Substitutions in a nanobody against a Xanthomonadaceae HEAT repeat protein

The target was a HEAT repeat domain-containing protein from Xanthomonadaceae, or possibly one domain of it. The site was a largely helical surface near the end of the chain. All structures and binding outcomes described here came from computation, and none was measured.

Target sequence: MSEMEITREDVAGRARAGKLAPQDPARALAAARAIKHPWYRCQALSMVAEHLSGQERERALLSALAAAREQDQVNRIVTVSAWPVRGLADAGSDSVGRQVEELVALAQTEPHHLRRSHALQALAFAVAEHPQLLGRVVPALAAGLLGGHGPRMDRCIRDTFGLILRTRPELAWELAMHHKANRRQSLLLAQIPQ

Starting nanobody: EVQLVESGGGLVQPGGSLTLSCAASGFTVSRYIVAWYRQAPGKKRELVAGIISKGSTLYMDSVKGRFTISRDNAKNSVYLQMNSLRAEDTAVYYCAAFIAEDGIATYYWGQGTLVTVSS

Here is the predicted structure of the unmutated complex.
């Protein structure tokens, strides 16, 4: 549960920044920076950065990461940081490896298995097209998945199984073995390439 | 170079037994996942059984209780003991290894060995 309340101004500000970004990135950037709620500001800065290049793009994405870190809840910091991380990874930023490692370490301080897994899942999907970065996220994600129970954890396992299999097949197979129900296990194993 | 060579296939009557062997080279079988797959005529290749590095095993429902996967580290080989064979077990059986290097998993396959279960 977030300690900070979302206002209509936060939602409108993100929408405005998104609309402005293709036509007037400078005005879009100013609109994004004005958003008070750090989650929405992080997202808006990341959206605007897609229309920026070079150092300006990198600075906007680093500002988005800083906005994410203004939040108190670790799972929310890591989850929304997936947005600027994707931008940094796609741009080939020299800093993205360090940012991913710091966010994984931060996520591991979250004691709740489902919250930690959802946060790491968001990060994993953000870097899914970047195998070296994905490999840095997957061990922590798999550990969280192995530690939890219930239908929401089962869904998280199903949704991330392919990503884990691509980088750490040993961990994917351990997750499949974690399921004792034959049907669920069979559905996971059907994702293994042949 | 990674290579997997299957052997031990043949013709067997229903209820009979066979042992398939997979001799591996170019990697150590105890470090990676090694699995048996099979492909019946007109069907997709399917997993049969697997063994992971720490020795835990996994079986598909259709073979559980009848098939046993095992590993001999000294011979760098993996085996599939098949008991109580049925006509539906007729297939080409493949050994596969799942090797992850530099954060990328690669799948290596043998050429297969034919098992025919027929009266």

Numbering runs sequentially along each chain, without an antibody scheme. Every residue named up to position 119 belongs to the binder, and every higher one to the target. In the starting model, the binder's three variable loops (CDR1 to CDR3) and part of its framework gathered around target Pro169, Trp173 and Met177. Each variant was made from, and compared with, the best design so far, called the incumbent.

The first variant changed isoleucine 52 to asparagine in CDR2 and alanine 105 to tyrosine in CDR3. Ile52 had rested on target Trp173 and Met177, while Ala105 touched Pro169 and shared a backbone hydrogen bond with Arg166. The pair was predicted to diminish binding sharply. No reliable pose emerged, so lost hydrophobic contact at 52 and crowding at 105 were only possibilities.

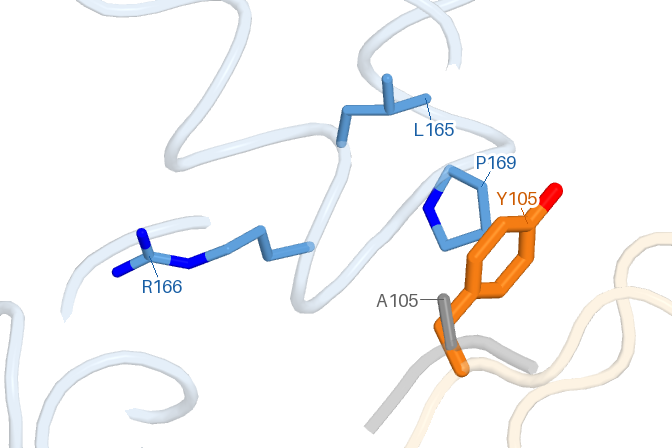
Alanine 105 to tyrosine, overlaid on the earlier pose, with the old side chain gray, the new one orange, and target Leu165, Arg166 and Pro169 blue. In every panel, a dashed line is a polar contact in that particular model; only those that persist from model to model count as bonds in the text.

Serine 53 to asparagine replaced a CDR2 residue that hydrogen-bonded to target Glu170 through both backbone and side chain. Predicted binding was essentially unchanged, and the incumbent stayed. Asn53 only grazed Glu170, while contacts appeared elsewhere, including binder Ala35 with target Trp173. The serine's bonds seemed dispensable or easily offset.

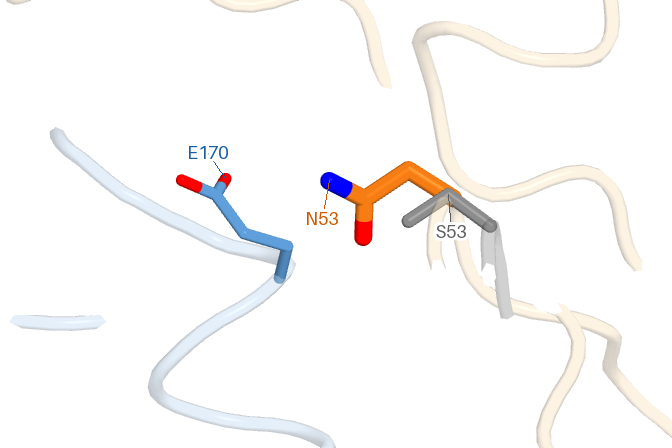
Serine 53 to asparagine beside target Glu170.

Isoleucine 33 to valine in CDR1 came with alanine 100 to threonine in CDR3. Ile33 had lain against target Pro169, Glu170 and Trp173, and Ala100 against Pro169. This variant was predicted to boost binding and became the incumbent. Val33 kept the same neighbours with one carbon fewer, and Thr100 hydrogen-bonded to the backbone of target Thr167. Binder Ala35 and Ile104 reached Trp173 and Pro131 respectively, while Ser53 lost a bond to Glu170. Either substitution could have accounted for the gain.

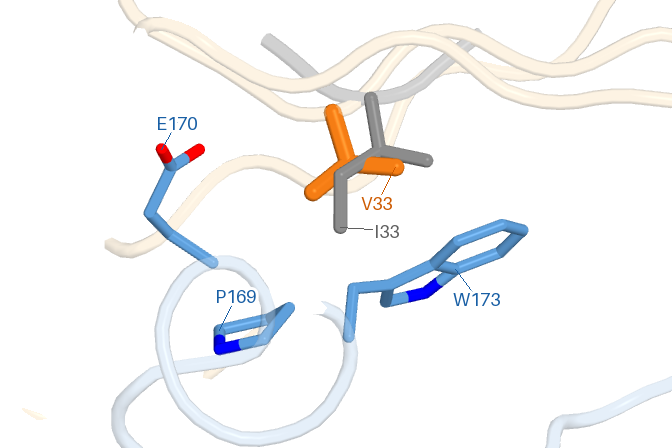
Isoleucine 33 to valine among target Pro169, Glu170 and Trp173.

Threonine 100 to alanine then removed the hydroxyl that bonded to target Thr167. Binding was predicted to hold about level, and the incumbent kept Thr100. The alanine again touched Pro169. Since this variant differed from the start only by Val33, the valine probably supplied most of the preceding gain.

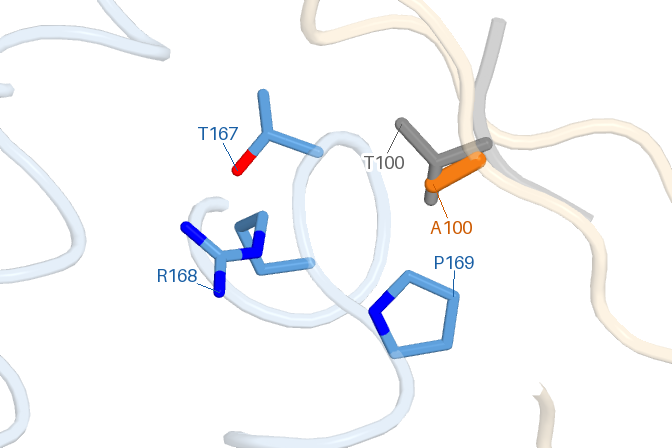
Threonine 100 to alanine near target Thr167, Arg168 and Pro169.

The next variant combined tyrosine 32 to aspartate in CDR1 with isoleucine 52 to threonine. Tyr32 had brushed target Glu170, whereas Ile52 contacted Glu170, Trp173, Glu174 and Met177. Together they were predicted to diminish binding. Asp32 found no lasting partner. Thr52 kept Met177 and hydrogen-bonded to Glu174 but left Trp173, and binder Lys54 lost its salt bridge to Glu174. The new bond apparently did not repay those losses, although an added negative charge near Glu170 may also have hurt.

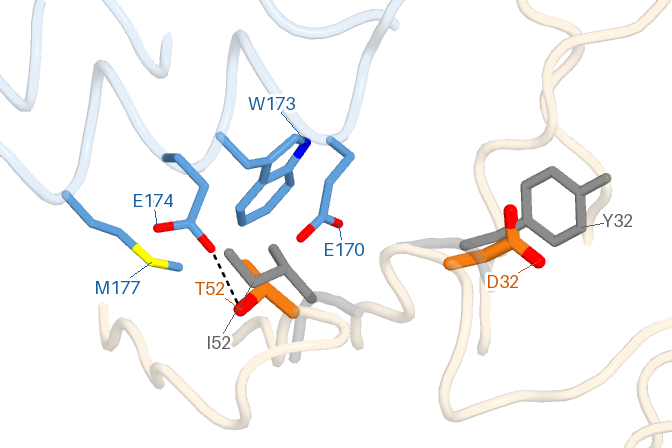
Isoleucine 52 to threonine and tyrosine 32 to aspartate, with target Glu170, Trp173, Glu174 and Met177.

Tyrosine 32 to asparagine was paired with glycine 103 to asparagine in CDR3. Both old residues had made only glancing contact, Tyr32 with target Glu170 and Gly103 with Pro131, Arg166 and Thr167. The combination was predicted to boost binding, and both substitutions were carried forward. Asn32 had no stable contact, but Asn103 hydrogen-bonded to target Gln132 and settled against Gly135. This foothold on another helix made Asn103 the likelier contributor, though it was not tested alone.

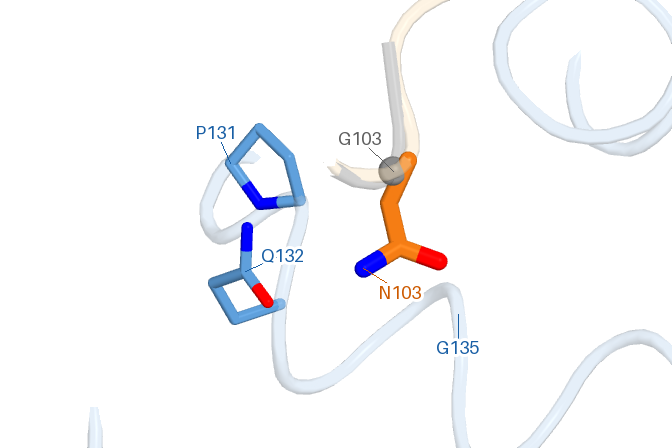
Glycine 103 to asparagine beside target Pro131, Gln132 and Gly135.

Valine 33 to leucine was tried with serine 53 to asparagine. In the incumbent, Val33 touched target Glu170 and Trp173, and Ser53 had no steady partner. These substitutions were predicted to diminish binding. Leu33 met Pro169 and Trp173, and Asn53 leaned on Glu170. Because Asn53 had been neutral in an earlier background, suspicion fell on leucine, whose longer, differently branched side chain may have fitted less well.

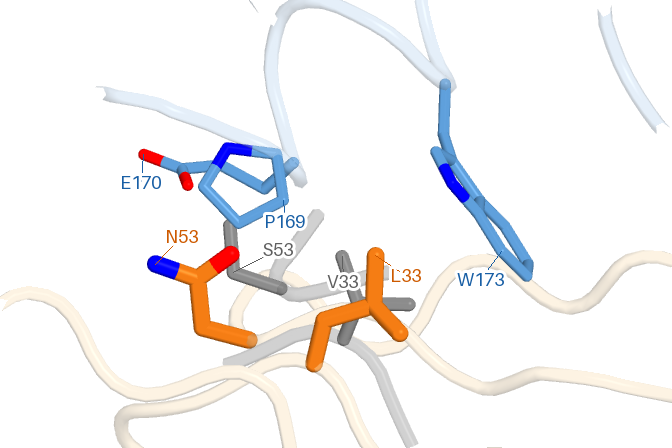
Valine 33 to leucine and serine 53 to asparagine, with target Pro169, Glu170 and Trp173.

Tyrosine 107 to proline exchanged a CDR3 residue that had rested on target Pro193. By itself it was predicted to boost binding, giving a new incumbent. Pro107 and framework Tyr37 now contacted target Ile192, binder Phe98 reached Pro193, and Val33 regained Pro169. Binder Tyr37 and Trp109 gave up Gln194. Proline is compact and restricts the backbone, so it may have seated the loop more snugly on this nonpolar patch.

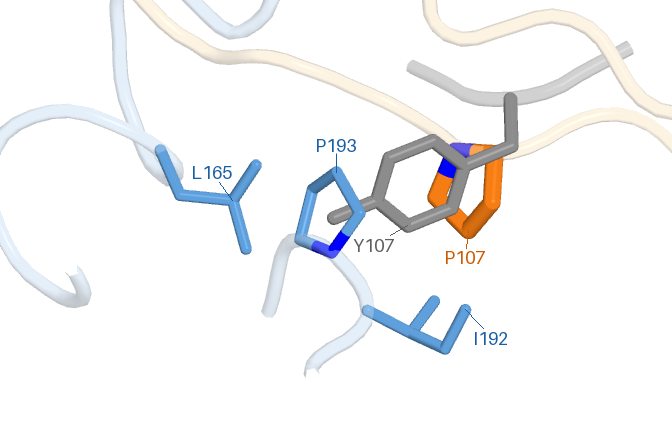
Tyrosine 107 to proline near target Leu165, Ile192 and Pro193.

Serine 56 to tyrosine put an aromatic ring at a CDR2 position touching target Met177. The substitution was predicted to diminish binding. Tyr56 still met Met177, but binder Phe98 lost Trp173, Tyr37 lost Ile192 and Ala105 lost Pro193, while contacts with target Gln194 appeared. Such distant changes suggested that the ring had shifted the whole binder.

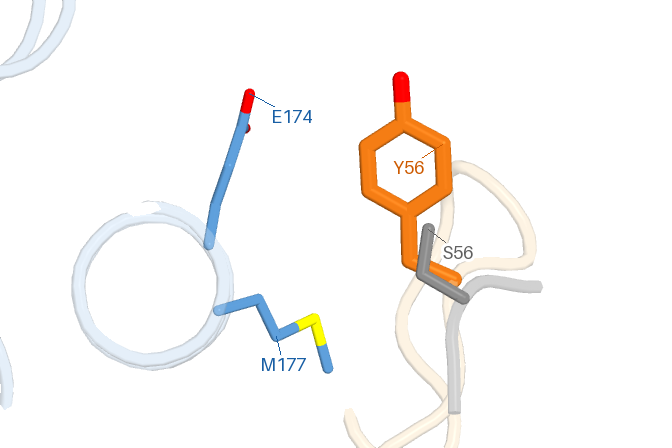
Serine 56 to tyrosine beside target Glu174 and Met177.

Within CDR3, phenylalanine 98 to leucine accompanied isoleucine 104 to tyrosine. Phe98 had spanned target Pro169, Trp173, Ile192 and Pro193, and Ile104 had touched Pro131. The variant was predicted to diminish binding greatly. Leu98 no longer reached Ile192, Tyr104 traded Pro131 for a hydrogen bond to the Gln194 backbone, and binder Asp102 lost its backbone bond to target Gln132. Both thinner packing and a displaced loop were plausible causes.

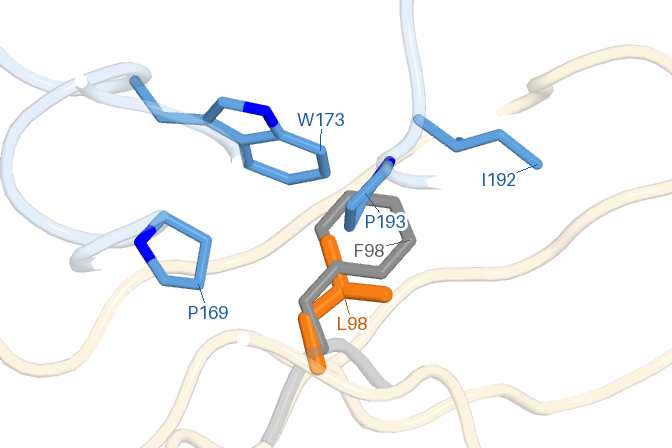
Phenylalanine 98 to leucine among target Pro169, Trp173, Ile192 and Pro193.

Another variant changed phenylalanine 98 to methionine, in the same nonpolar cluster, and asparagine 103 to tyrosine. Asn103 had contacted target Pro131 and Gly135 and hydrogen-bonded to Gln132. Predicted binding diminished steeply. Met98 gained Leu165 but lost Trp173. Tyr103 lay against Pro131 and Gln132, but neither it nor Asp102 hydrogen-bonded there. The cost could have come from lost aromatic contact, lost polar bonds or both.

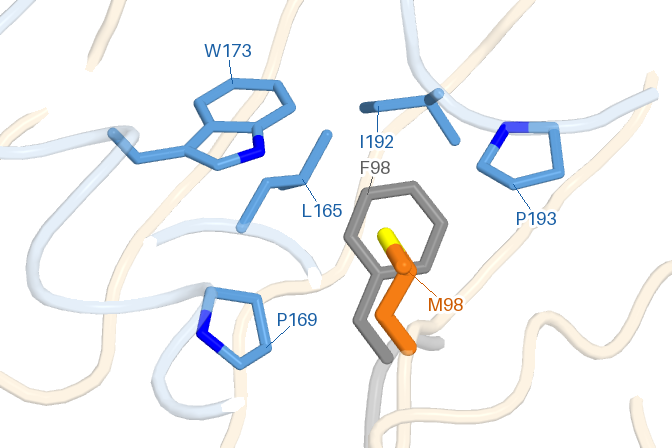
Phenylalanine 98 to methionine, with target Leu165, Pro169, Trp173, Ile192 and Pro193.

Alanine 105 to glutamine altered the residue that paired its backbone with target Arg166 and also lay against Pro169 and Pro193. This single substitution was predicted to diminish binding severely. The variant could not be placed on the target with confidence. Together with the earlier tyrosine variant, it suggested that the close backbone approach left room for only a small side chain.

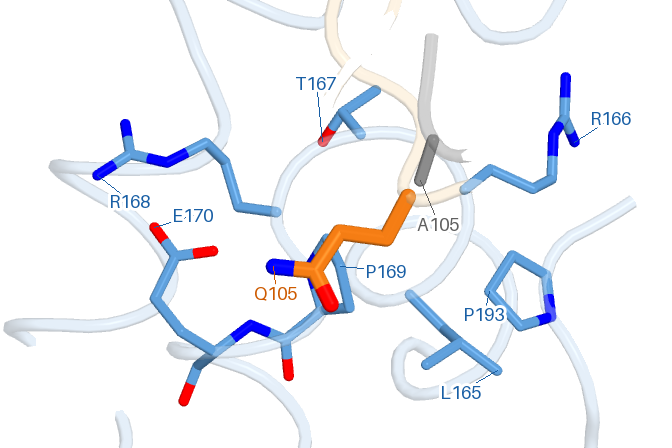
Alanine 105 to glutamine, overlaid on the earlier pose, with target Leu165 through Glu170 and Pro193.

Phenylalanine 98 to tryptophan was combined with asparagine 103 to tyrosine, replacing the ring between target Trp173 and Ile192 and the amide bonded to Gln132. The two were predicted to diminish binding by a wide margin. Trp98 touched Leu165, Pro169 and Trp173 but lost Ile192 and Pro193, and Tyr103 again met Pro131 and Gln132 without a hydrogen bond. Binder Val33 and Ser53 gained backbone bonds to Glu170, while Thr100 lost its bond to Thr167. The larger rings may have reseated the binder, though their effects could not be separated.

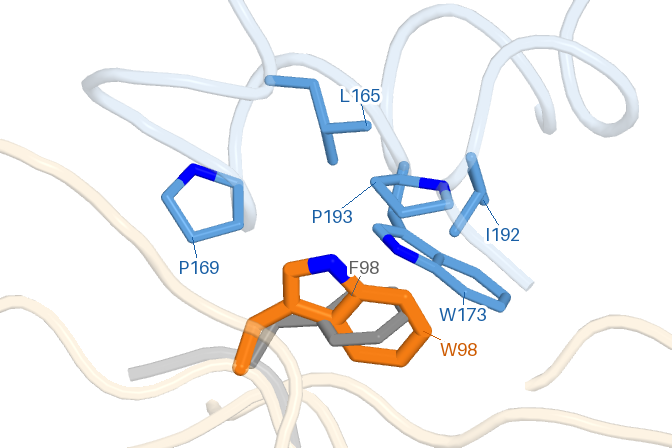
Phenylalanine 98 to tryptophan, with target Leu165, Pro169, Trp173, Ile192 and Pro193.

Glycine 50 to alanine in CDR2 came with isoleucine 104 to leucine. Gly50 had just skimmed target Trp173, and Ile104 had rested on Pro131. Binding was predicted to diminish markedly. Ala50 now pressed on Trp173 and Leu104 kept Pro131, while Asp102 lost its backbone bond to Gln132. These modest changes did not readily explain so large an effect, though the added methyl group might have crowded Trp173.

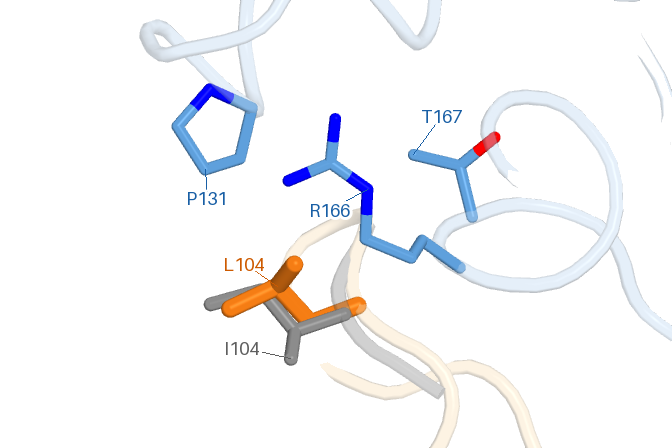
Isoleucine 104 to leucine near target Pro131, Arg166 and Thr167.

Phenylalanine 98 to histidine and asparagine 103 to glycine changed the residues facing the target's Trp173 cluster and Gln132 helix, respectively. This pairing was predicted to diminish binding strongly. His98 retained only Pro169, Gly103 scarcely reached the target, and Asp102 lost its bond to Gln132, although Ser53 bonded to Glu170 again. A smaller, polar ring probably suited the hydrophobic patch poorly, and glycine had no amide to offer.

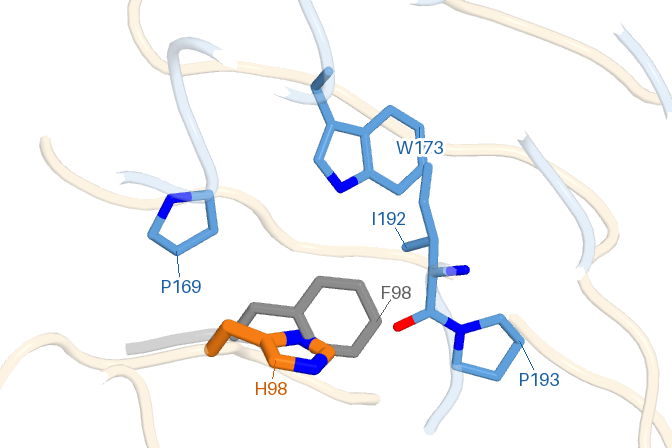
Phenylalanine 98 to histidine among target Pro169, Trp173, Ile192 and Pro193.

Serine 56 to asparagine was also tried with asparagine 103 to glycine. Ser56 had touched target Met177, and Asn103 had engaged Pro131, Gln132 and Gly135. The prediction was for greatly diminished binding. Asn56 kept Met177, but Gly103 made only faint contacts. Binder Phe98 lost Trp173, Leu47 lost Leu189, and Tyr37 moved from Ile192 to Pro193 and Gln194. Losing Asn103 plausibly mattered, but the shift resembled that seen with Tyr56, so Asn56 may have shared the blame.

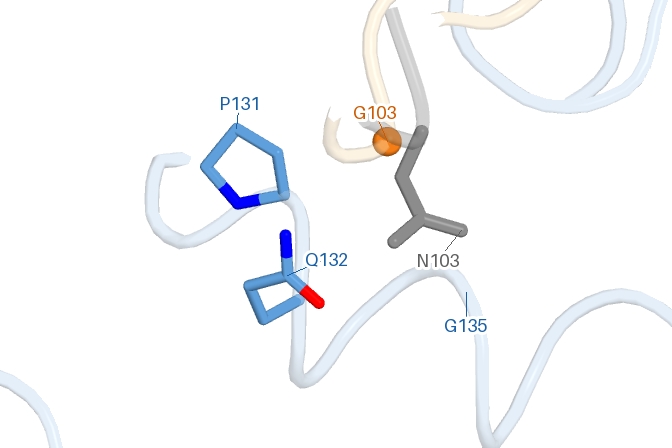
Asparagine 103 to glycine beside target Pro131, Gln132 and Gly135.

Isoleucine 52 to leucine moved a methyl branch in the side chain lying on target Trp173 and Met177. It was predicted to diminish binding sharply. Leu52 kept both partners and added Glu174, while binder Val33 lost Pro169. The contacts hardly accounted for the size of the drop, but all the variants at 52 were consistent with a preference for isoleucine's particular shape.

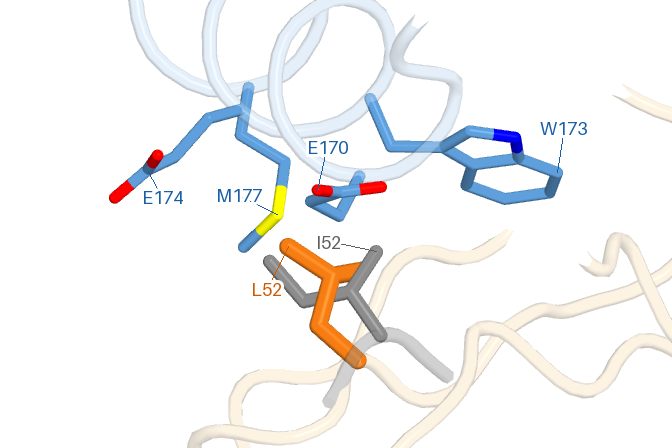
Isoleucine 52 to leucine, with target Glu170, Trp173, Glu174 and Met177.

The best design overall carried tyrosine 32 to asparagine, isoleucine 33 to valine, alanine 100 to threonine, glycine 103 to asparagine and tyrosine 107 to proline. Together these were predicted to boost binding greatly over the start, with a confidently modelled interface.

Final nanobody: EVQLVESGGGLVQPGGSLTLSCAASGFTVSRNVVAWYRQAPGKKRELVAGIISKGSTLYMDSVKGRFTISRDNAKNSVYLQMNSLRAEDTAVYYCAAFITEDNIATPYWGQGTLVTVSS

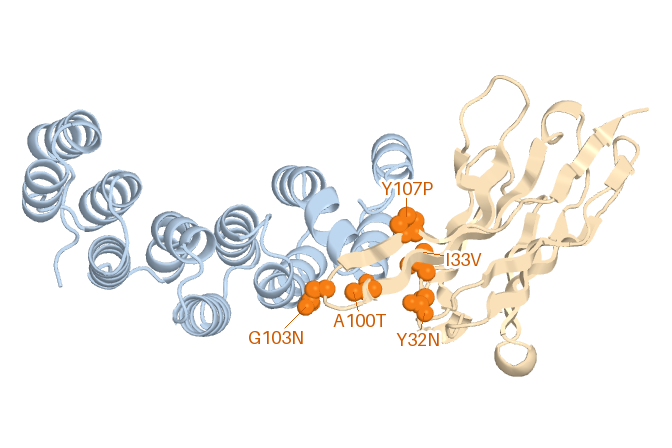
The whole final complex, with the target pale blue, the binder pale orange and the side chains that differ from the start as orange spheres.

For this target, the predictions favored closely fitted nonpolar side chains over Pro169, Trp173, Met177, Leu189, Ile192 and Pro193. On the binder, that meant a compact valine at 33, isoleucine at 52, phenylalanine at 98 and proline at 107, supported by Leu47 and Leu58. Polar contacts bordered this patch: a small Ala105 paired backbones with target Arg166, Lys54 formed a salt bridge with Glu174, and Asn103 and the Asp102 backbone bonded to Gln132. Hydrogen bonds from binder positions 53 and 100 appeared optional.

The predictions disfavored larger side chains at 56 and 105, and even the conservative swap to leucine at 52. They also argued for keeping Phe98, Asn103, Gly50 and Ile104, with less certainty about each, because those positions were only ever changed in pairs.